Designing a small helical binder for Csm2

A phenylalanine near the end of the target chain stands out in a helical site otherwise rich in charged side chains. The target is Csm2, a CRISPR system Cms protein from a Bacillota bacterium, and the binder is a 63-residue miniprotein. Every structure and outcome here is a computational prediction, and none comes from an experiment.

Target sequence: MSELYALLKDRVPLEKAMVYAVIKKVNEKDVNNNRTNNISKAINGKCEELGLEELKQEIFQRVTGLQSRFWRDRNDLSKEVDQELIKENIIKGIVSGPHLQEMKTDTLIRWAQILALILVAEELKTTQIRKFLSGVRGVEAKVKRNAPEDFSRQDVAFLKVHLAYAKARQQASVKPLMEVMTAVIDRIREEGKEGLEDFKVFVRFVEAVVAYHRFYGGED

Starting binder: MKSKEEKKESLLKQLFESIAMLYKRFLKKLSKANGGNPEKAIKKFFSTLADLIKLFKRLLKSI

Predicted starting complex, target first:
């Protein structure tokens, strides 16, 4: 387990994602070269953005204390965050939860916030996530042209291929988006009005991720 | 189970909390004389606000 994980321990999942996003703003070269002003500026700036001002000194001390080990420890943290927040929280909840139509809106919003924070931390750009939304809008338009009982999940399936292709080109930043959205798409019922209602929830979830990506500091 | 009115109230609370946080950040960015471009901060604030409003309109309509 990474030493940086101590900064996340005992926090609720949303706060874990927030602290992770702060850590990811720190340039490892600044740590290696003891550029404490740059390190402090990055930590303070992101903490202000996320409302975590009380954690600035603790994060600073742990980051600077790692020195040359920071790069490797942060890479281990990224794997731990992916496993805990993406796989064991969000994806497990999607796979083992109720039908998308019956999922609580508060749960979907919280998952969208957590995913958005991780995407910001991995530096997924606003243009990249809006490109995905544009693809979703294209599917939505096609689905609207059909009668509800003629809905087919096959119309949505190509979005999974698009995500896999985007991940191959932009690996780390797209990976959490690909994994979560693939899990959501796989939970859309295959046909008919029930599948259409699940698809509508999928669209709203995508919109929430896009909105909170900008909200949490997503860059162009 | 939450009633329709409780769901609506919860969504409005979340929207206003998000807007309040966004506004607080915006004011802090404007108060900093750090050579930044105020037009970029203004554009980011209003585009983010627009995104949140559009999202919550769709969520409220779906209740």

That phenylalanine is the target's Phe215, and the binder's Ser18, Met21, Leu22, Thr48 and Leu52 gather around it. The binder's first helix also reaches the target's acidic Glu48, Glu49, Glu53 and Asp106, while its second runs past Arg130, Arg204, Glu207 and Arg214. Each mutant is made from the running best, initially the starting binder, and compared with it.

What does Leu11Ala/Asp51Glu do? The binder's Leu11 only grazes the target's Thr105 and Ile109, while Asp51 forms salt bridges with Arg130 and Arg214 and rests against Ala211. The modelled interaction gets much weaker. Glu51 keeps the salt bridges but leaves Ala211, Ala11 has no steady partner, and the binder's Arg58 and Ser62 lose their contacts with Glu140 and Arg204, respectively. The longer acid may displace the second helix, though the smaller residue at 11 could also be responsible.

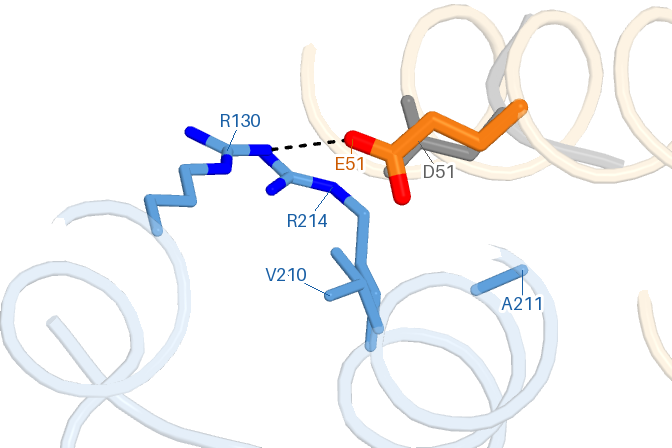
Asp51Glu beside the target's Arg130, Ala211 and Arg214, with the old side chain gray, the new one orange and target residues blue. These views use one predicted model apiece and draw its polar contacts as dashes; a bond that most other predictions lack is treated as absent in the text.

How does Ser47Tyr/Leu55Ile fare? The binder's Ser47 touches and hydrogen-bonds to the target's Arg214, and Leu55 lies against Glu207 and Ala208. This pair is predicted to impair binding. Tyr47 still touches Arg214 but loses the hydrogen bond, while Ile55 keeps the leucine's partners and adds Arg204. The lost bond could matter, as could isoleucine's branching close to the backbone, which suits a helix less well.

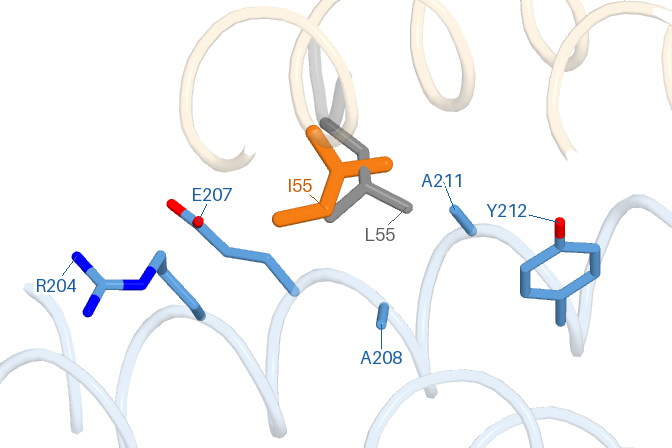
Leu55Ile among the target's Arg204, Glu207, Ala208, Ala211 and Tyr212.

What follows from Gln14Arg/Arg25Ala/Lys28Glu/Ser62Ala? The binder's Gln14 hydrogen-bonds to the target's Asp106 and touches Ile109, and Arg25 bonds to the backbone of Glu49 and Phe215. Lys28 pairs with Glu53, and Ser62 touches Arg204. The mutant is predicted to bind far more weakly, and it cannot be placed reliably on the target. Removing one positive charge and reversing another beside the target's glutamates is a plausible cause, but no single replacement can be blamed.

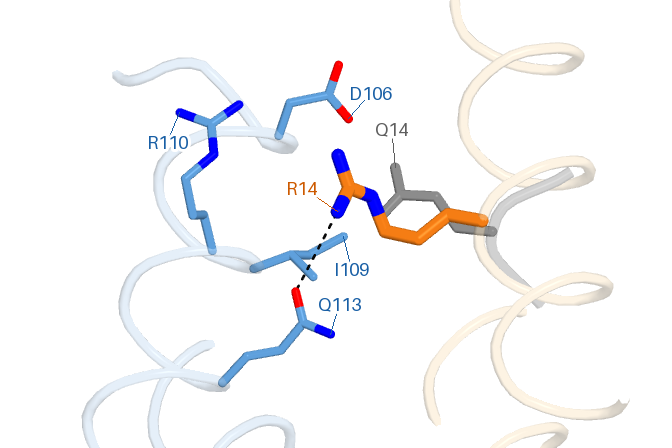
Gln14Arg with the target's Asp106, Ile109, Arg110 and Gln113.

And Gln14Arg alone, at the position that meets the target's Asp106 and Ile109? The modelled interaction gets weaker, though less so than with all four replacements. Arg14 stays on Ile109 and forms a salt bridge with Asp106, and the binder's Arg25 gains one with Glu49. However, Arg14 also comes close to the target's Arg110, and that repulsion may outweigh the gains. A new charge has to suit all its neighbours.

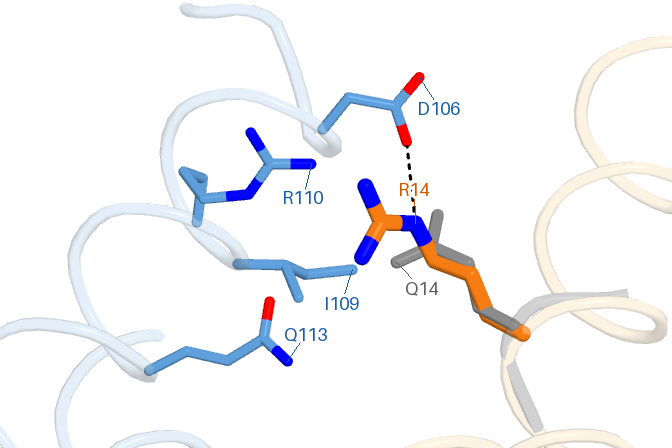
Gln14Arg near the target's Asp106, Ile109 and Arg110.

What about Lys29Pro, where the binder's lysine has no steady contact with the target? It is predicted to be severely damaging, and no dependable binding arrangement emerges. Proline lacks the backbone hydrogen that a helix needs for its internal bonds, so it probably distorts the first helix next to Lys28 and Lys32, which both pair with target glutamates.

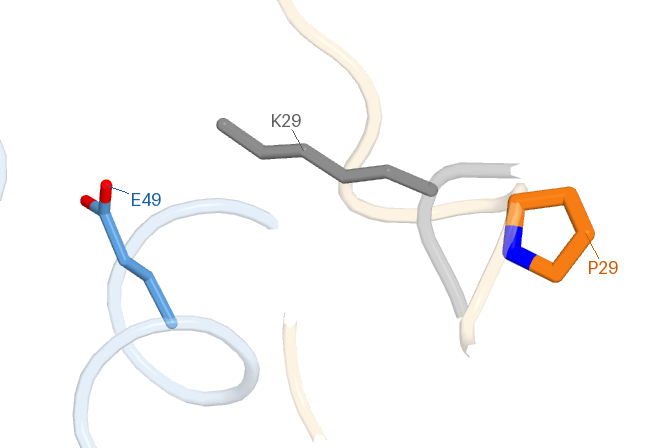
Lys29Pro and the target's Glu49.

How does the binder respond to Leu11Pro/Lys44Ala/Arg58Met/Ser62Val? Its Leu11 brushes the target's Thr105 and Ile109, and Lys44 brushes Arg214, Gly217 and Gly218. Arg58 pairs with Glu140 and Glu207 while sitting near the like-charged Arg137, and Ser62 touches Arg204. Predicted binding is greatly impaired, and the binder's position becomes uncertain. Another helical proline and the removal of the Arg58 salt bridges are both suspects.

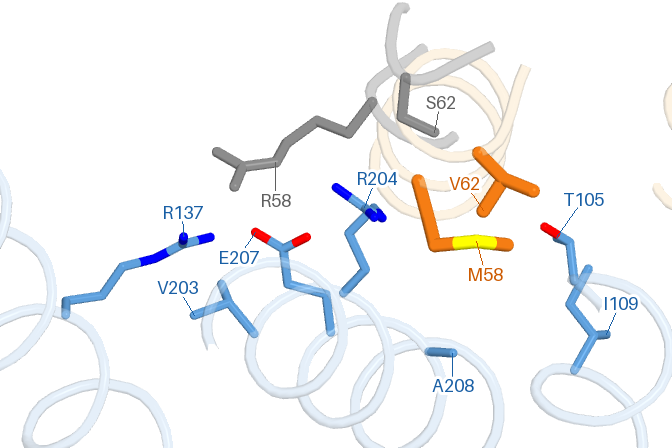
Arg58Met and Ser62Val, overlaid on the earlier design's pose, near the target's Thr105, Ile109, Arg137, Arg204 and Glu207.

What happens with Lys in place of the binder's leucine, Leu55Lys, against the target's Glu207 and Ala208? The mutant is predicted to bind much more weakly, again without a trustworthy placement. Although Glu207 offers an opposite charge, the position is probably too enclosed for lysine, whose charge is costly to pull away from water. The target's Arg204 is also nearby.

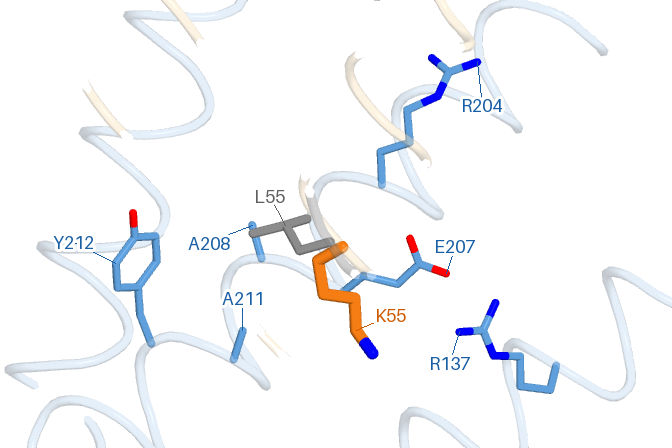
Leu55Lys with the target's Arg137, Arg204, Glu207, Ala208 and Tyr212.

What comes of Lys44Tyr/Lys54Phe? The binder's Lys44 makes only glancing contact around the target's Arg214, and Lys54 has no steady partner. The pair is predicted to improve binding and becomes the running best. Tyr44 lies against Arg214 and hydrogen-bonds to the backbone of Phe215, while Phe54 rests on Arg137 and Glu207. The binder's Ser10 and Ser47 lose their hydrogen bonds, and Ser18 leaves Phe215. Flat rings pack well against arginine and bring no repelling charge, which may explain the net gain, although their separate shares are unknown.

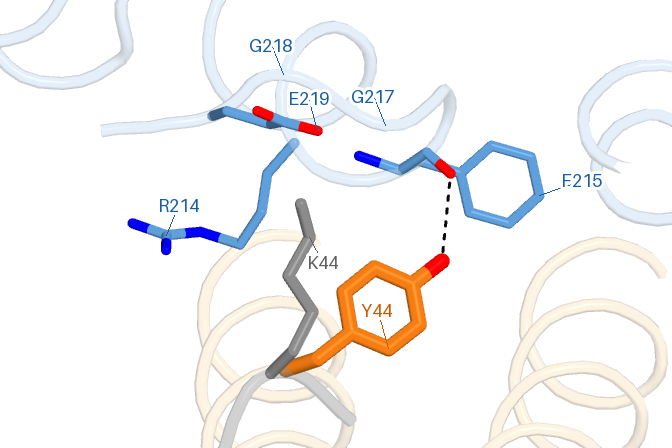
Lys44Tyr beside the target's Arg214, Phe215, Gly217 and Gly218.

Where does Arg25Lys/Ser47Glu/Phe56Tyr/Lys57Ser lead? The binder's Arg25 touches the target's Glu49 and Phe215 and bonds to their backbone. Ser47 touches Arg214, Phe56 touches Ile109, and Lys57 has no steady contact. The modelled interaction gets stronger, so all four replacements enter the running best. Glu47 forms a salt bridge with Arg214, and Tyr56 adds a hydrogen bond to Tyr212 while staying on Ile109. Lys25 keeps the bond to Glu49 and its packing on Phe215, and Ser57 stays clear. The new polar links are plausible contributors, but neither is tested alone.

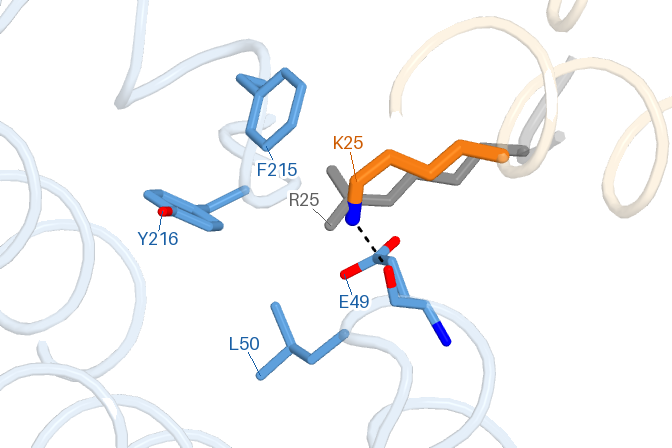
Arg25Lys near the target's Glu49, Leu50, Phe215 and Tyr216.

What is the effect of Thr48Ser/Phe54Asp? The binder's Thr48 sits against the target's Arg214 and Phe215, and Phe54 against Arg137 and Glu207. The pair is predicted to be very damaging. Ser48, a methyl group smaller, no longer reaches Phe215, and Asp54 finds no steady partner despite the nearby arginine. Lost packing at either position could account for the result.

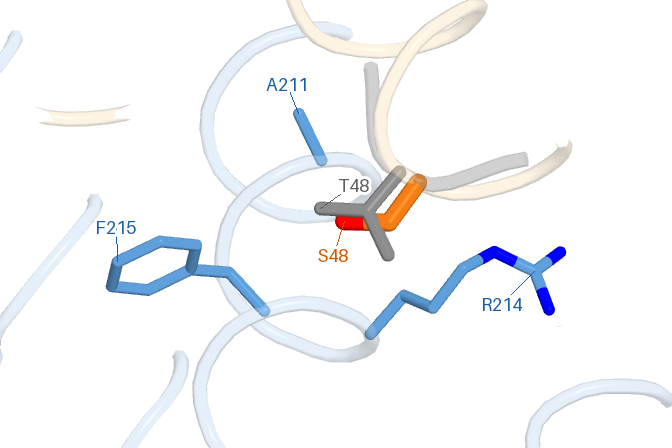
Thr48Ser with the target's Ala211, Arg214 and Phe215.

How does Leu11Phe/Lys29Glu turn out? The binder's Leu11 still just skims the target's Thr105 and Ile109, while Lys29 now forms a salt bridge with Glu49. Binding is predicted to be far weaker. Phe11 settles on Thr105, but Glu29 loses the salt bridge, and the binder's Leu22 and Lys25 slip off Phe215. Repulsion from Glu49 may shift the first helix, though the bulkier ring at 11 could do so too.

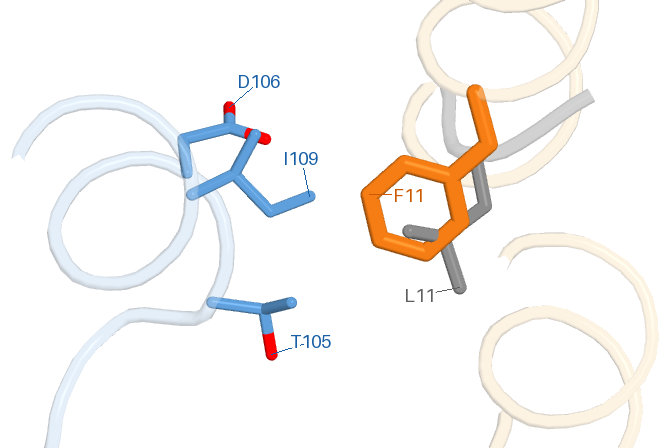
Leu11Phe beside the target's Thr105, Asp106 and Ile109.

What does Leu22Trp do where the binder's leucine rests on the target's Phe215? The modelled interaction weakens sharply. Trp22 still touches Phe215, but the binder's Lys25 rearranges, giving up its packing there and its bond to the Glu49 backbone for other contacts. The binder's Lys28 loses a bond to the Glu48 backbone. The large ring probably crowds a space that leucine already fills.

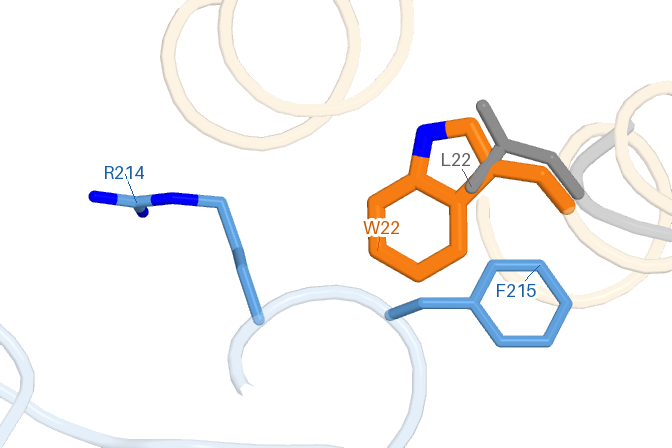
Leu22Trp next to the target's Arg214 and Phe215.

What about Ser10Ala/Arg58Met? The binder's Ser10 now has only slight contact with the target's Asp106. Arg58 pairs with Glu140 and Glu207 and touches Arg204, but lies close to the positive charges of Arg137, Lys144 and Arg204. The replacements are predicted to impair binding. Ala10 has no steady partner, and Met58 rests on Arg204 and Glu207 without salt bridges. Since Ser10 touches so little, the likelier explanation is that the arginine's attractions outweigh its repulsions.

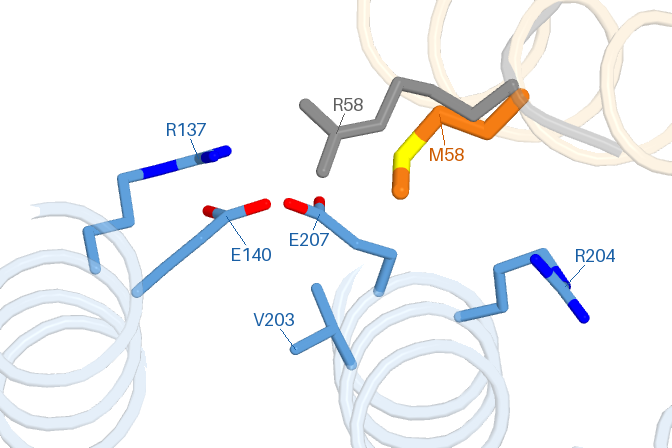
Arg58Met among the target's Arg137, Glu140, Arg204 and Glu207.

What does Ser18Asp bring, where the binder's serine hydrogen-bonds to the target's Tyr212? This mutant is predicted to bind more tightly and becomes the running best. Asp18 keeps the hydrogen bond and also packs against Tyr212 and Phe215. The binder's Lys25 regains its bond to the Phe215 backbone, while Gln14 loses its bond to Asp106. A carboxylate is a good acceptor for a tyrosine hydroxyl, and the slightly larger side chain seems to fill the space better.

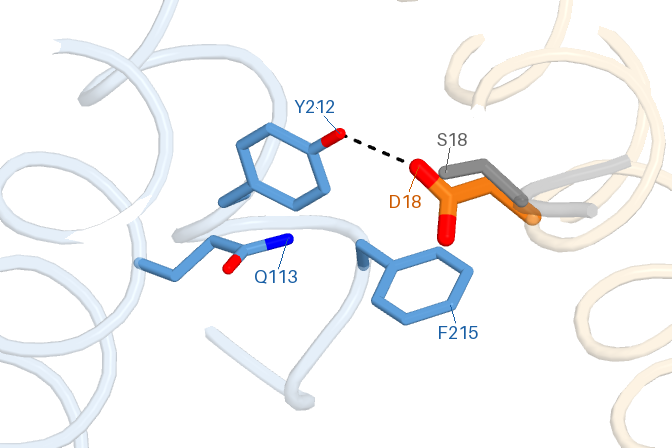
Ser18Asp with the target's Gln113, Tyr212 and Phe215.

How does Ser62Ala fare, now that the binder's serine has no steady contact? It is predicted to be tolerated, with essentially no change, and the running best keeps serine. Ala62 touches the target's Arg204, but such a small contact at the binder's tip apparently adds little.

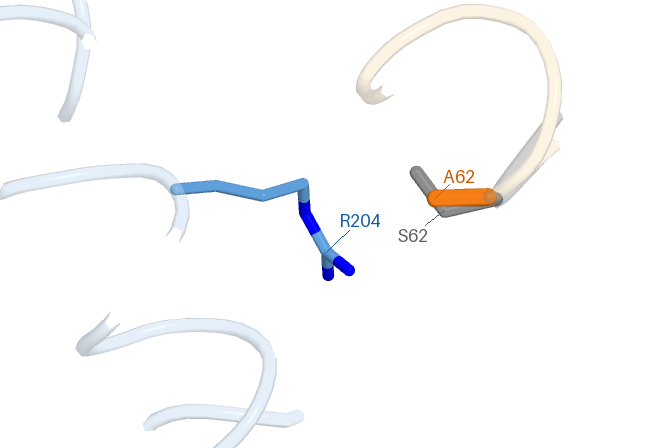
Ser62Ala and the target's Arg204.

What results from Asp18His/Leu59Trp? The binder's Asp18 meets the target's Tyr212 and Phe215, and Leu59 lies on Thr105, Ile109 and Arg204. The pair is predicted to impair binding severely. His18 keeps the aspartate's contacts, Trp59 keeps the leucine's and adds Leu108, and the binder's Leu11 now packs on Thr105. These contacts do not explain the loss. Crowding by either ring, or the removal of the negative charge at 18, could be involved.

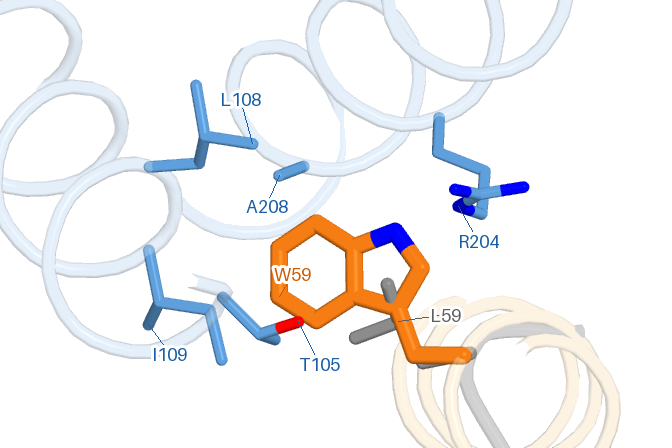
Leu59Trp among the target's Thr105, Leu108, Ile109, Arg204 and Ala208.

The overall best design carries Ser18Asp/Arg25Lys/Lys44Tyr/Ser47Glu/Lys54Phe/Phe56Tyr/Lys57Ser. It is predicted to bind far more tightly than the starting binder, and its interface is modelled with confidence.

Final binder: MKSKEEKKESLLKQLFEDIAMLYKKFLKKLSKANGGNPEKAIKYFFETLADLIFLYSRLLKSI

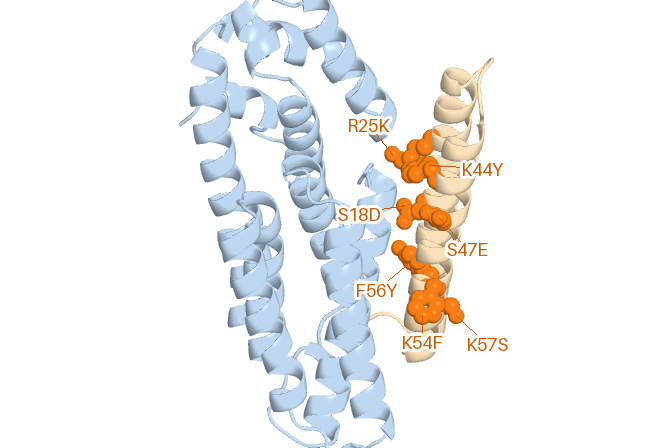
The whole final complex, with the target pale blue, the binder pale orange and side chains that differ from the start as orange spheres.

Against this target, the predictions favor a close fit around its Phe215 and Tyr212, supplied by the binder's Met21, Leu22, Thr48 and Leu52, with Asp18 and Tyr56 hydrogen-bonding to the tyrosine. They favor medium-sized nonpolar side chains at 55 and 59, facing the target's Ala208 and Ile109. Aromatic rings at 44 and 54 appear to suit the target's Arg214 and Arg137, though their benefit is seen only together.

The favored charges follow the target's patches. Lysines at binder positions 25, 28, 29 and 32 face the acidic stretch of Glu48, Glu49 and Glu53. The binder's Glu47 and Asp51 meet Arg214, with Asp51 also reaching Arg130, and its Arg58 spans Glu140 and Glu207. Position 62 can be serine or alanine.

The predictions argue most directly against proline within the first helix, tryptophan at 22, lysine at 55 and arginine at 14. With less certainty, because other replacements accompany them, they also discourage acids at 28 and 29, a longer acid at 51, trimming 48 or 54, removing the charge at 58, and histidine at 18 or tryptophan at 59.